Scientist: What is the target?

Colleague: A TIR domain-containing protein from the mussel Mytilus coruscus, possibly just one domain of it. The site includes strand residues I135 to E138, nearby Y120 and W131, and a helical surface bearing M154, F155, R158 and E161.

Scientist: The target sequence is: MRRMYRHYRKLQDETTSYEFDAFVVYSSNDTTLVKDTLVQFLEKDNDFKLCLHQRDFRAGENIVDNIIDAICKSREVVIVITQEYLDSQWGKFEIDMSRMQLHQRNKNMLILIMLEDISYQRMPDSLKHIWQGIICLEIDENLFQLNIIDQNSMFGKRLFESLKT

The starting nanobody, numbered sequentially along its chain, is: QVQLVESGGGLVQAGASLRLSCAASGSTTYVSNAYMGWYRQAPGKQRELVAAINYFTEETNYADSVKGRFTISRDRAKNMVYLQMNSLKPEDTAVYYCNFAQKFLDELEESWGQGTQVTVSS

In silico complex, binder last:
Amino acid sequence: MRRMYRHYRKLQDETTSYEFDAFVVYSSNDTTLVKDTLVQFLEKDNDFKLCLHQRDFRAGENIVDNIIDAICKSREVVIVITQEYLDSQWGKFEIDMSRMQLHQRNKNMLILIMLEDISYQRMPDSLKHIWQGIICLEIDENLFQLNIIDQNSMFGKRLFESLKT
Amino acid sequence: QVQLVESGGGLVQAGASLRLSCAASGSTTYVSNAYMGWYRQAPGKQRELVAAINYFTEETNYADSVKGRFTISRDRAKNMVYLQMNSLKPEDTAVYYCNFAQKFLDELEESWGQGTQVTVSS
Repeated sequence: MRRMYRHYRKLQDETTSYEFDAFVVYSSNDTTLVKDTLVQFLEKDNDFKLCLHQRDFRAGENIVDNIIDAICKSREVVIVITQEYLDSQWGKFEIDMSRMQLHQRNKNMLILIMLEDISYQRMPDSLKHIWQGIICLEIDENLFQLNIIDQNSMFGKRLFESLKT
Repeated sequence: QVQLVESGGGLVQAGASLRLSCAASGSTTYVSNAYMGWYRQAPGKQRELVAAINYFTEETNYADSVKGRFTISRDRAKNMVYLQMNSLKPEDTAVYYCNFAQKFLDELEESWGQGTQVTVSS
């Protein structure tokens, strides 16, 4: 298995310039939470450039054409994980990622933000196969209830460090 | 910061079984490369790894000296890690420490329990 080698290759491609620091993928049911926590923390408080599927694919402000384009223009991919996201959206995202790898170099680091306590055994097999090459961050239940990401919390520090160059 | 409290140590005869428990508490953000495990240290010897389990995948790793006799397991709901020790030998006598370790962006972060004594008499 080449799990360590893929991780090293992602790190070695850090000199490439990207339009976005992260493409953020989430279920539409989590739009308010993503806006009030991740967008506030990453864009407003820390000046990261985000591409959001629900926001940045709108026709009148069409910044990106599709998910493949968003992945190509973004340095990192952040996925907000709930059971509903895994059940309804992961399959489509996996297909789009596979198409991107066939046509372009693989350079993305996947960062998973776990909003629910989902066991590894319940993850899709395709996600399990790449598990060692991703960053997984579990959110503190107290932070989740407050809908605030604190810059000084362990979660806030790690999320920030995952996205800075 | 994760706090770890071990329990379940004691004095047993050779060939007996013992189960160690480690309760983890505290606020933390776990990463994909995170492990819980057991180390042991006999008097005058270096601390050595006994068993480890990946926090997410639950893949296990054992010292050669305990393979087939010891089993590490985890209860995710209770945030507990266990070490089932079967066929105990006098050379298993040591203080057993619970450990949590994770590596985030090449930085190692560790927490240790205070230890629980296991004594195996012949």

Colleague: The structures and effects I describe come from a structural model, so they are plausible predictions that no experiment has verified. Each mutant is compared with the best nanobody so far, the reference.

Scientist: In the nanobody's CDR2, F56 rests against target W131, C136 and E138. What does F56->L do?

Colleague: The mutant is predicted to bind more weakly, so F56 stays. The model cannot place the complex reliably, but leucine may lack the broad aromatic face this surface favors.

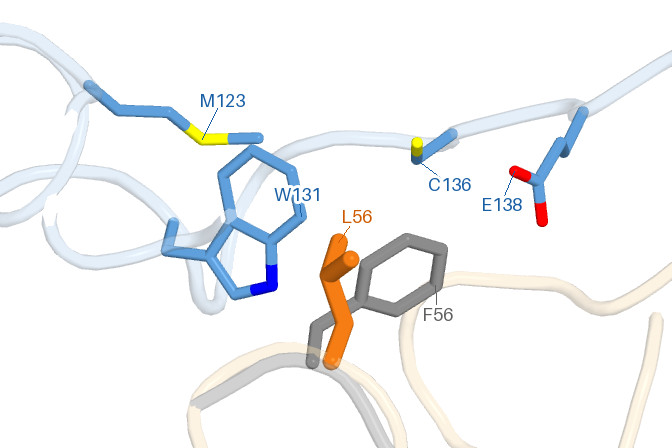
F56->L near target M123, W131, C136 and E138, with the old side chain gray, the new one orange and target residues blue. In every panel, a dashed line is a polar contact in that particular model; only those that persist from model to model count as bonds in the text.

Scientist: And Q102->N in CDR3, where the glutamine just grazes target R158?

Colleague: Predicted binding is essentially unchanged, and the reference stands. Asparagine also grazes R158, while nanobody F56 loses contact with target E138. Shortening a marginal, neutral side chain seems to matter little.

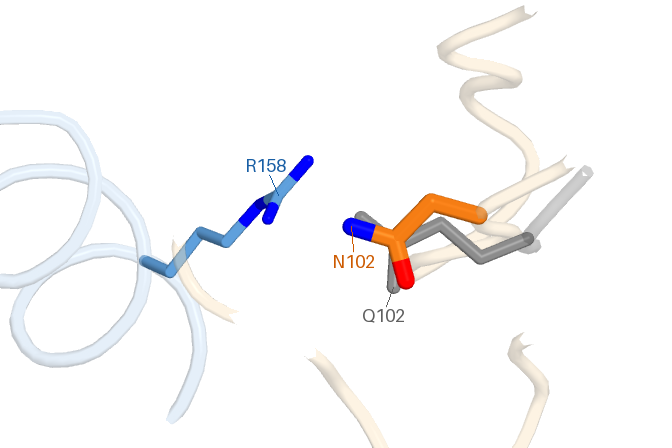
Q102->N beside target R158.

Scientist: T29 in CDR1 contacts target L137, M154 and F155, and hydrogen-bonds to the F155 backbone and to R158. What about T29->F?

Colleague: It scores level with the reference and is not kept. F29 only brushes target E138, and nanobody Y30 and Y55 lose their hydrogen bonds to that residue. The contacts don't explain why these losses cost so little.

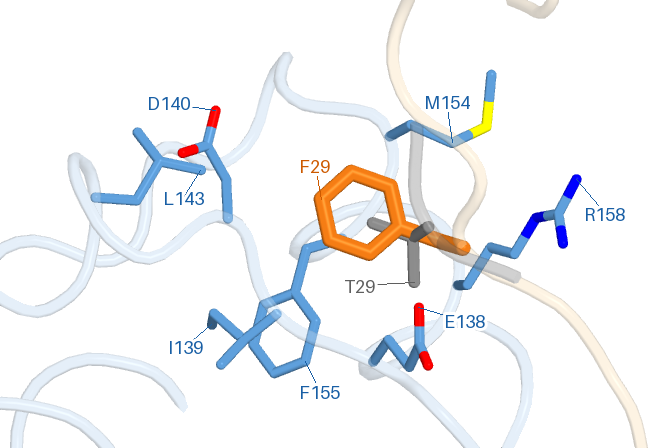
T29->F with target E138, M154, F155 and R158.

Scientist: Take Y30->D/F104->L. Y30 lies against target E138, their backbones hydrogen-bonded, and F104 in CDR3 covers target L137, R158 and E161.

Colleague: The pair is expected to hurt and is dropped. No dependable binding geometry emerges. An acid near E138 could be unfavorable, as could losing either ring, but the effects cannot be separated.

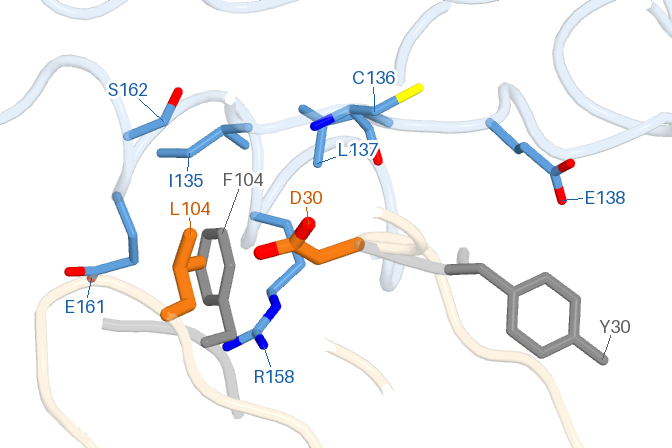
Y30->D/F104->L around target L137, E138, R158 and E161.

Scientist: How does N33->D/Y55->R fare? N33 in CDR1 has no lasting target contact, while Y55 in CDR2 touches and hydrogen-bonds to target E138.

Colleague: This mutant is predicted to bind more tightly and becomes the reference. R55 forms a salt bridge with E138, while D33 still has no stable partner on the target. Charge pairing is a plausible reason, though neither mutation appears alone.

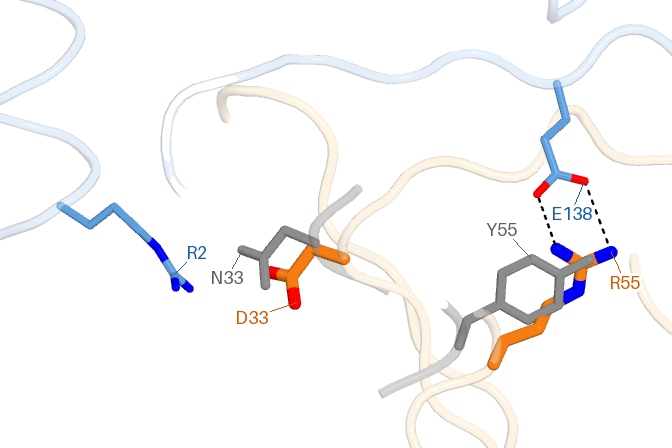
N33->D/Y55->R with target R2 and E138.

Scientist: On that background, consider T29->F/F56->L. T29 has its original contacts, and F56 now sits against target Y120, M123 and W131.

Colleague: It scores below the reference, so both mutations are discarded. L56 keeps those neighbors, and F29 meets target L137, M154 and R158 without threonine's hydrogen bonds. Backbone bonds from nanobody Y30 to target E138 and from nanobody S32 to target C136 also vanish. The earlier single mutants point toward F56->L, but they had a different background.

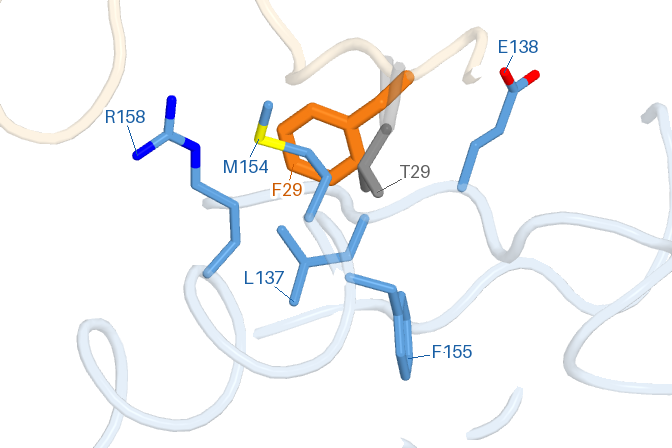
T29->F, from the double mutant, with target L137, M154, F155 and R158.

Scientist: Q102 still only skims target R158. What happens with Q102->E?

Colleague: Predicted binding is stronger, making this the new reference. E102 forms a salt bridge with R158. Glutamate is about the size of glutamine and neutral asparagine changed little, so charge probably accounts for the gain.

CDR1 also rearranges. Its T29 and V31 gain backbone hydrogen bonds to target E138 and C136, respectively, and its Y30 reaches target I135. T29 gives up its L137 contact and its hydrogen bonds to F155 and R158.

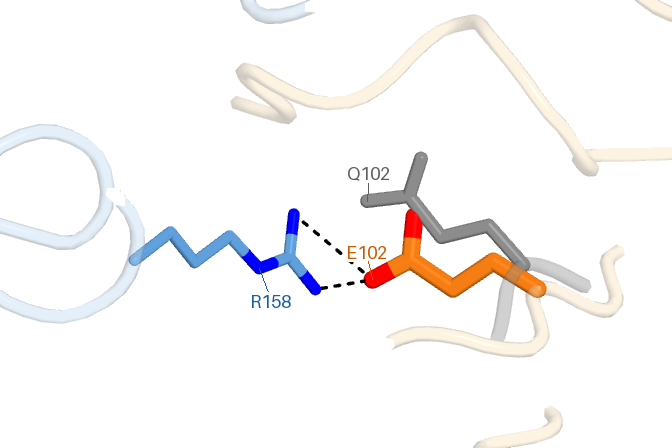
Q102->E beside target R158.

Scientist: Y30 now leans on target I135 and R158. What is the effect of Y30->E?

Colleague: It is expected to hurt, and Y30 stays. E30 only brushes target I135, C136, L137 and R158, although nanobody T29 gains a hydrogen bond to R158. The glutamate makes no salt bridge, and its charge probably suits these largely nonpolar neighbors poorly.

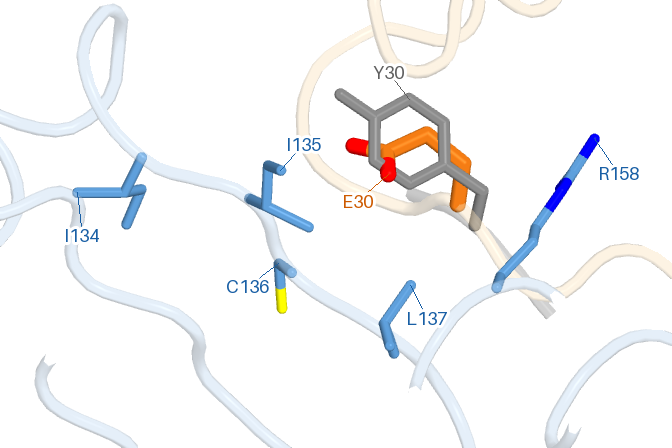
Y30->E with target I135, C136, L137 and R158.

Scientist: In CDR2, T57 contacts target Y120. What about T57->K?

Colleague: The mutant scores below the reference and is set aside. K57 touches both Y120 and W131, but nanobody R55 loses its salt bridge to target E138, which pairs with framework R76 instead. Another positive charge so near R55 may disturb the loop.

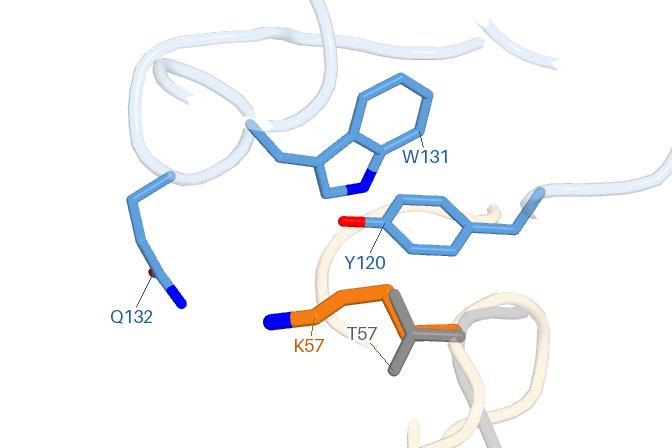
T57->K with target Y120, W131 and Q132.

Scientist: Suppose Y30, still against target I135 and R158, is changed by Y30->R.

Colleague: Predicted binding is weaker, so the reference holds. R30 lies against target E138, making a salt bridge and a backbone hydrogen bond, and nanobody F104 gains contact with target I135. Those additions don't explain the decline. Since glutamate also fared poorly, this position may disfavor either charge.

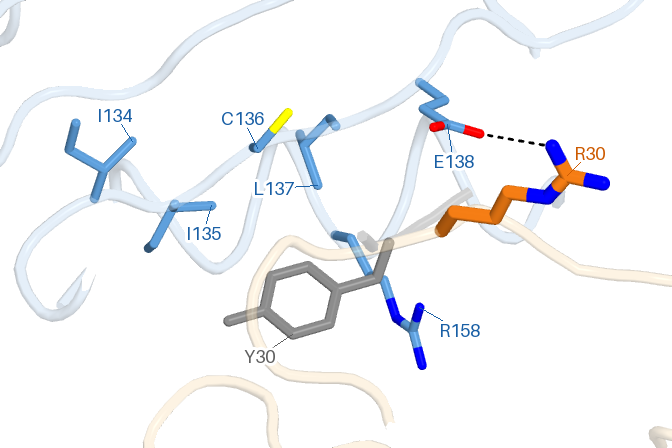
Y30->R with target I135, E138 and R158.

Scientist: S32 in CDR1 hydrogen-bonds to the backbone of target I134 and C136. How does S32->I compare?

Colleague: It is predicted to bind more weakly and is not retained. I32 rests on target W131 and Q132, but has no hydroxyl for those bonds. Nanobody T29 and V31 lose their backbone bonds too, which new contacts elsewhere apparently cannot offset. A small polar residue probably lets CDR1 lie close along the target strand.

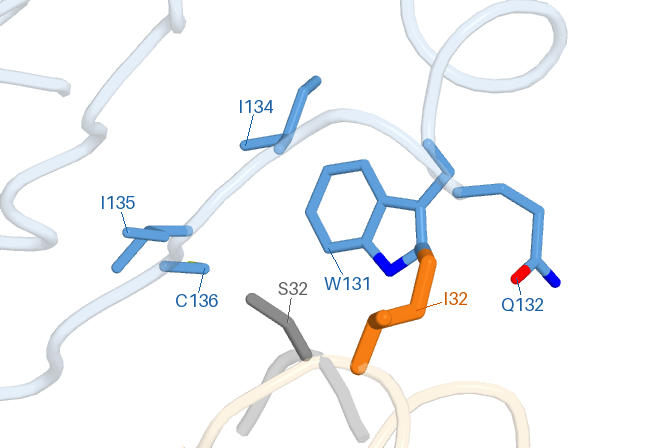
S32->I with target W131, Q132, I134 and C136.

Scientist: Consider T29->Y/E107->Y. T29 touches target M154 and F155 and shares a backbone bond with E138, while E107 in CDR3 hardly reaches target R2.

Colleague: There is no clear change in predicted binding, so neither is adopted. Y29 keeps those interactions, adds packing against target E138, I139 and D140, and hydrogen-bonds to D140. Y107 settles against R2. The larger contact surface brings no evident benefit.

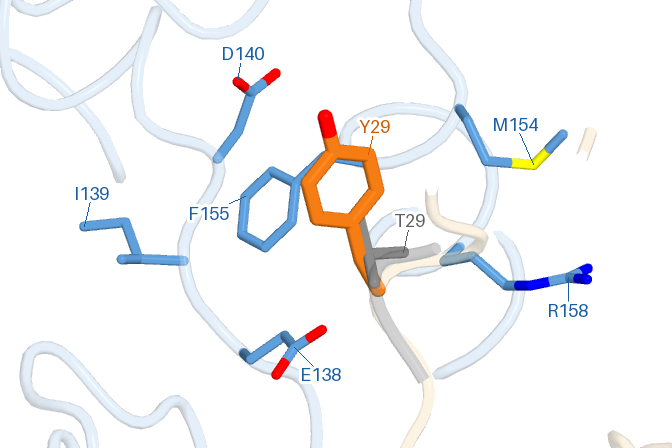
T29->Y, from the double mutant, with target E138, I139, D140, M154 and F155.

Scientist: L105 in CDR3 rests against target E161. What does L105->W do?

Colleague: The mutant scores far below the reference, and leucine stays. W105 contacts target I135 instead of E161. The bulky indole may not fit where leucine sits, though that shift alone hardly explains so large a drop.

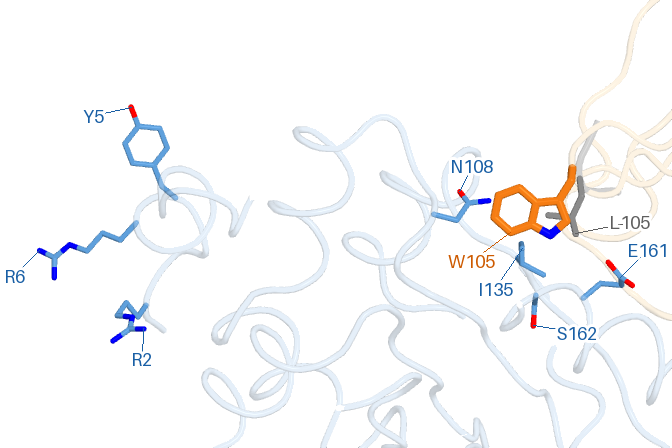
L105->W with target I135, E161 and S162.

Scientist: And Y30->L, replacing the ring that contacts target I135 and R158?

Colleague: It is expected to help, and this mutant takes over as the reference. L30 only lightly touches target C136, L137 and R158, but its neighbors gain contacts: T29 hydrogen-bonds to target R158, V31 meets target W131, and S32 meets target I135. A smaller, nonpolar residue may let the loop settle without the cost of a charge.

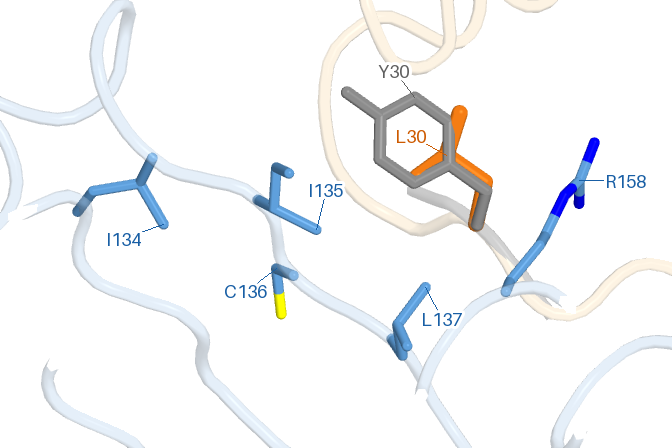
Y30->L with target I135, C136, L137 and R158.

Scientist: V31 now nestles against target W131, C136 and E138, with a backbone bond to C136. What about V31->T?

Colleague: Predicted binding is much weaker, so valine remains. T31 keeps the backbone bond and the E138 contact but loses its packing with W131 and C136. Nanobody S32 picks up W131, while F56 loses target M114. Threonine is shaped much like valine, so the likely problem is a hydroxyl in a spot that favors a methyl group.

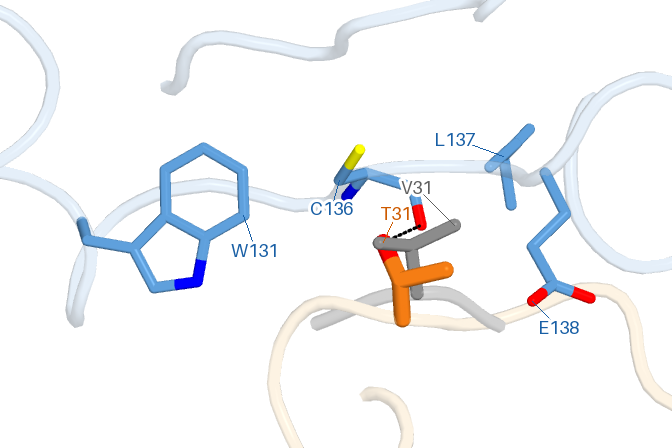
V31->T with target W131, C136 and E138.

Scientist: Take T28->I/E107->K. T28 in CDR1 grazes target E138, M154 and R158, and E107 has no persistent target contact.

Colleague: The pair scores about even with the reference and is not carried forward. I28 just brushes E138, K107 stays unengaged, and nanobody V31 loses contact with target W131. Both positions seem peripheral.

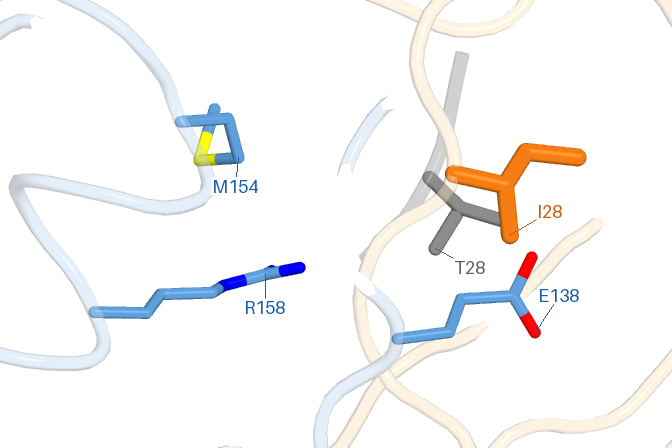
T28->I, from the double mutant, with target E138, M154 and R158.

Scientist: Which design is best overall?

Colleague: The one carrying Y30->L/N33->D/Y55->R/Q102->E. It scores far above the starting nanobody, and the model is confident about its interface. Its sequence is: QVQLVESGGGLVQAGASLRLSCAASGSTTLVSDAYMGWYRQAPGKQRELVAAINRFTEETNYADSVKGRFTISRDRAKNMVYLQMNSLKPEDTAVYYCNFAEKFLDELEESWGQGTQVTVSS

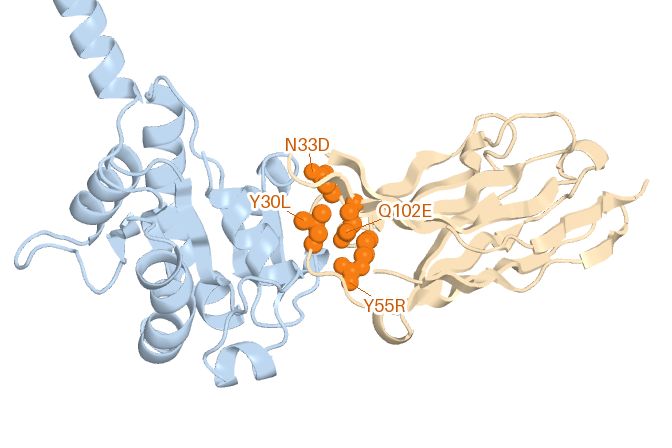
The final complex, with the target pale blue, the nanobody pale orange and side chains that differ from the start as orange spheres.

Scientist: What does this target want from a binder?

Colleague: The predictions favor a CDR1 lying close along the target strand, with nanobody T29 bonded to the backbone of E138, and V31 and S32 to that of C136. Position 29 tolerates larger residues without clear gain. Position 30 does best with leucine, 31 with nonpolar valine, and 32 with small, hydrogen-bonding serine.

Around that core, the predictions favor aromatic F56 against target M114, Y120, M123 and W131, with nanobody T57 beside Y120 and nanobody F104 and L105 against target I135 and E161. Complementary charges complete the interface: nanobody R55 pairs with target E138, framework R76 with target D117, and nanobody E102 and E109 with target R158.

The changes to avoid, by these predictions, are a charge at 30, a hydroxyl at 31, a bulky hydrophobe at 32, loss of the ring at 56, lysine at 57 and tryptophan at 105.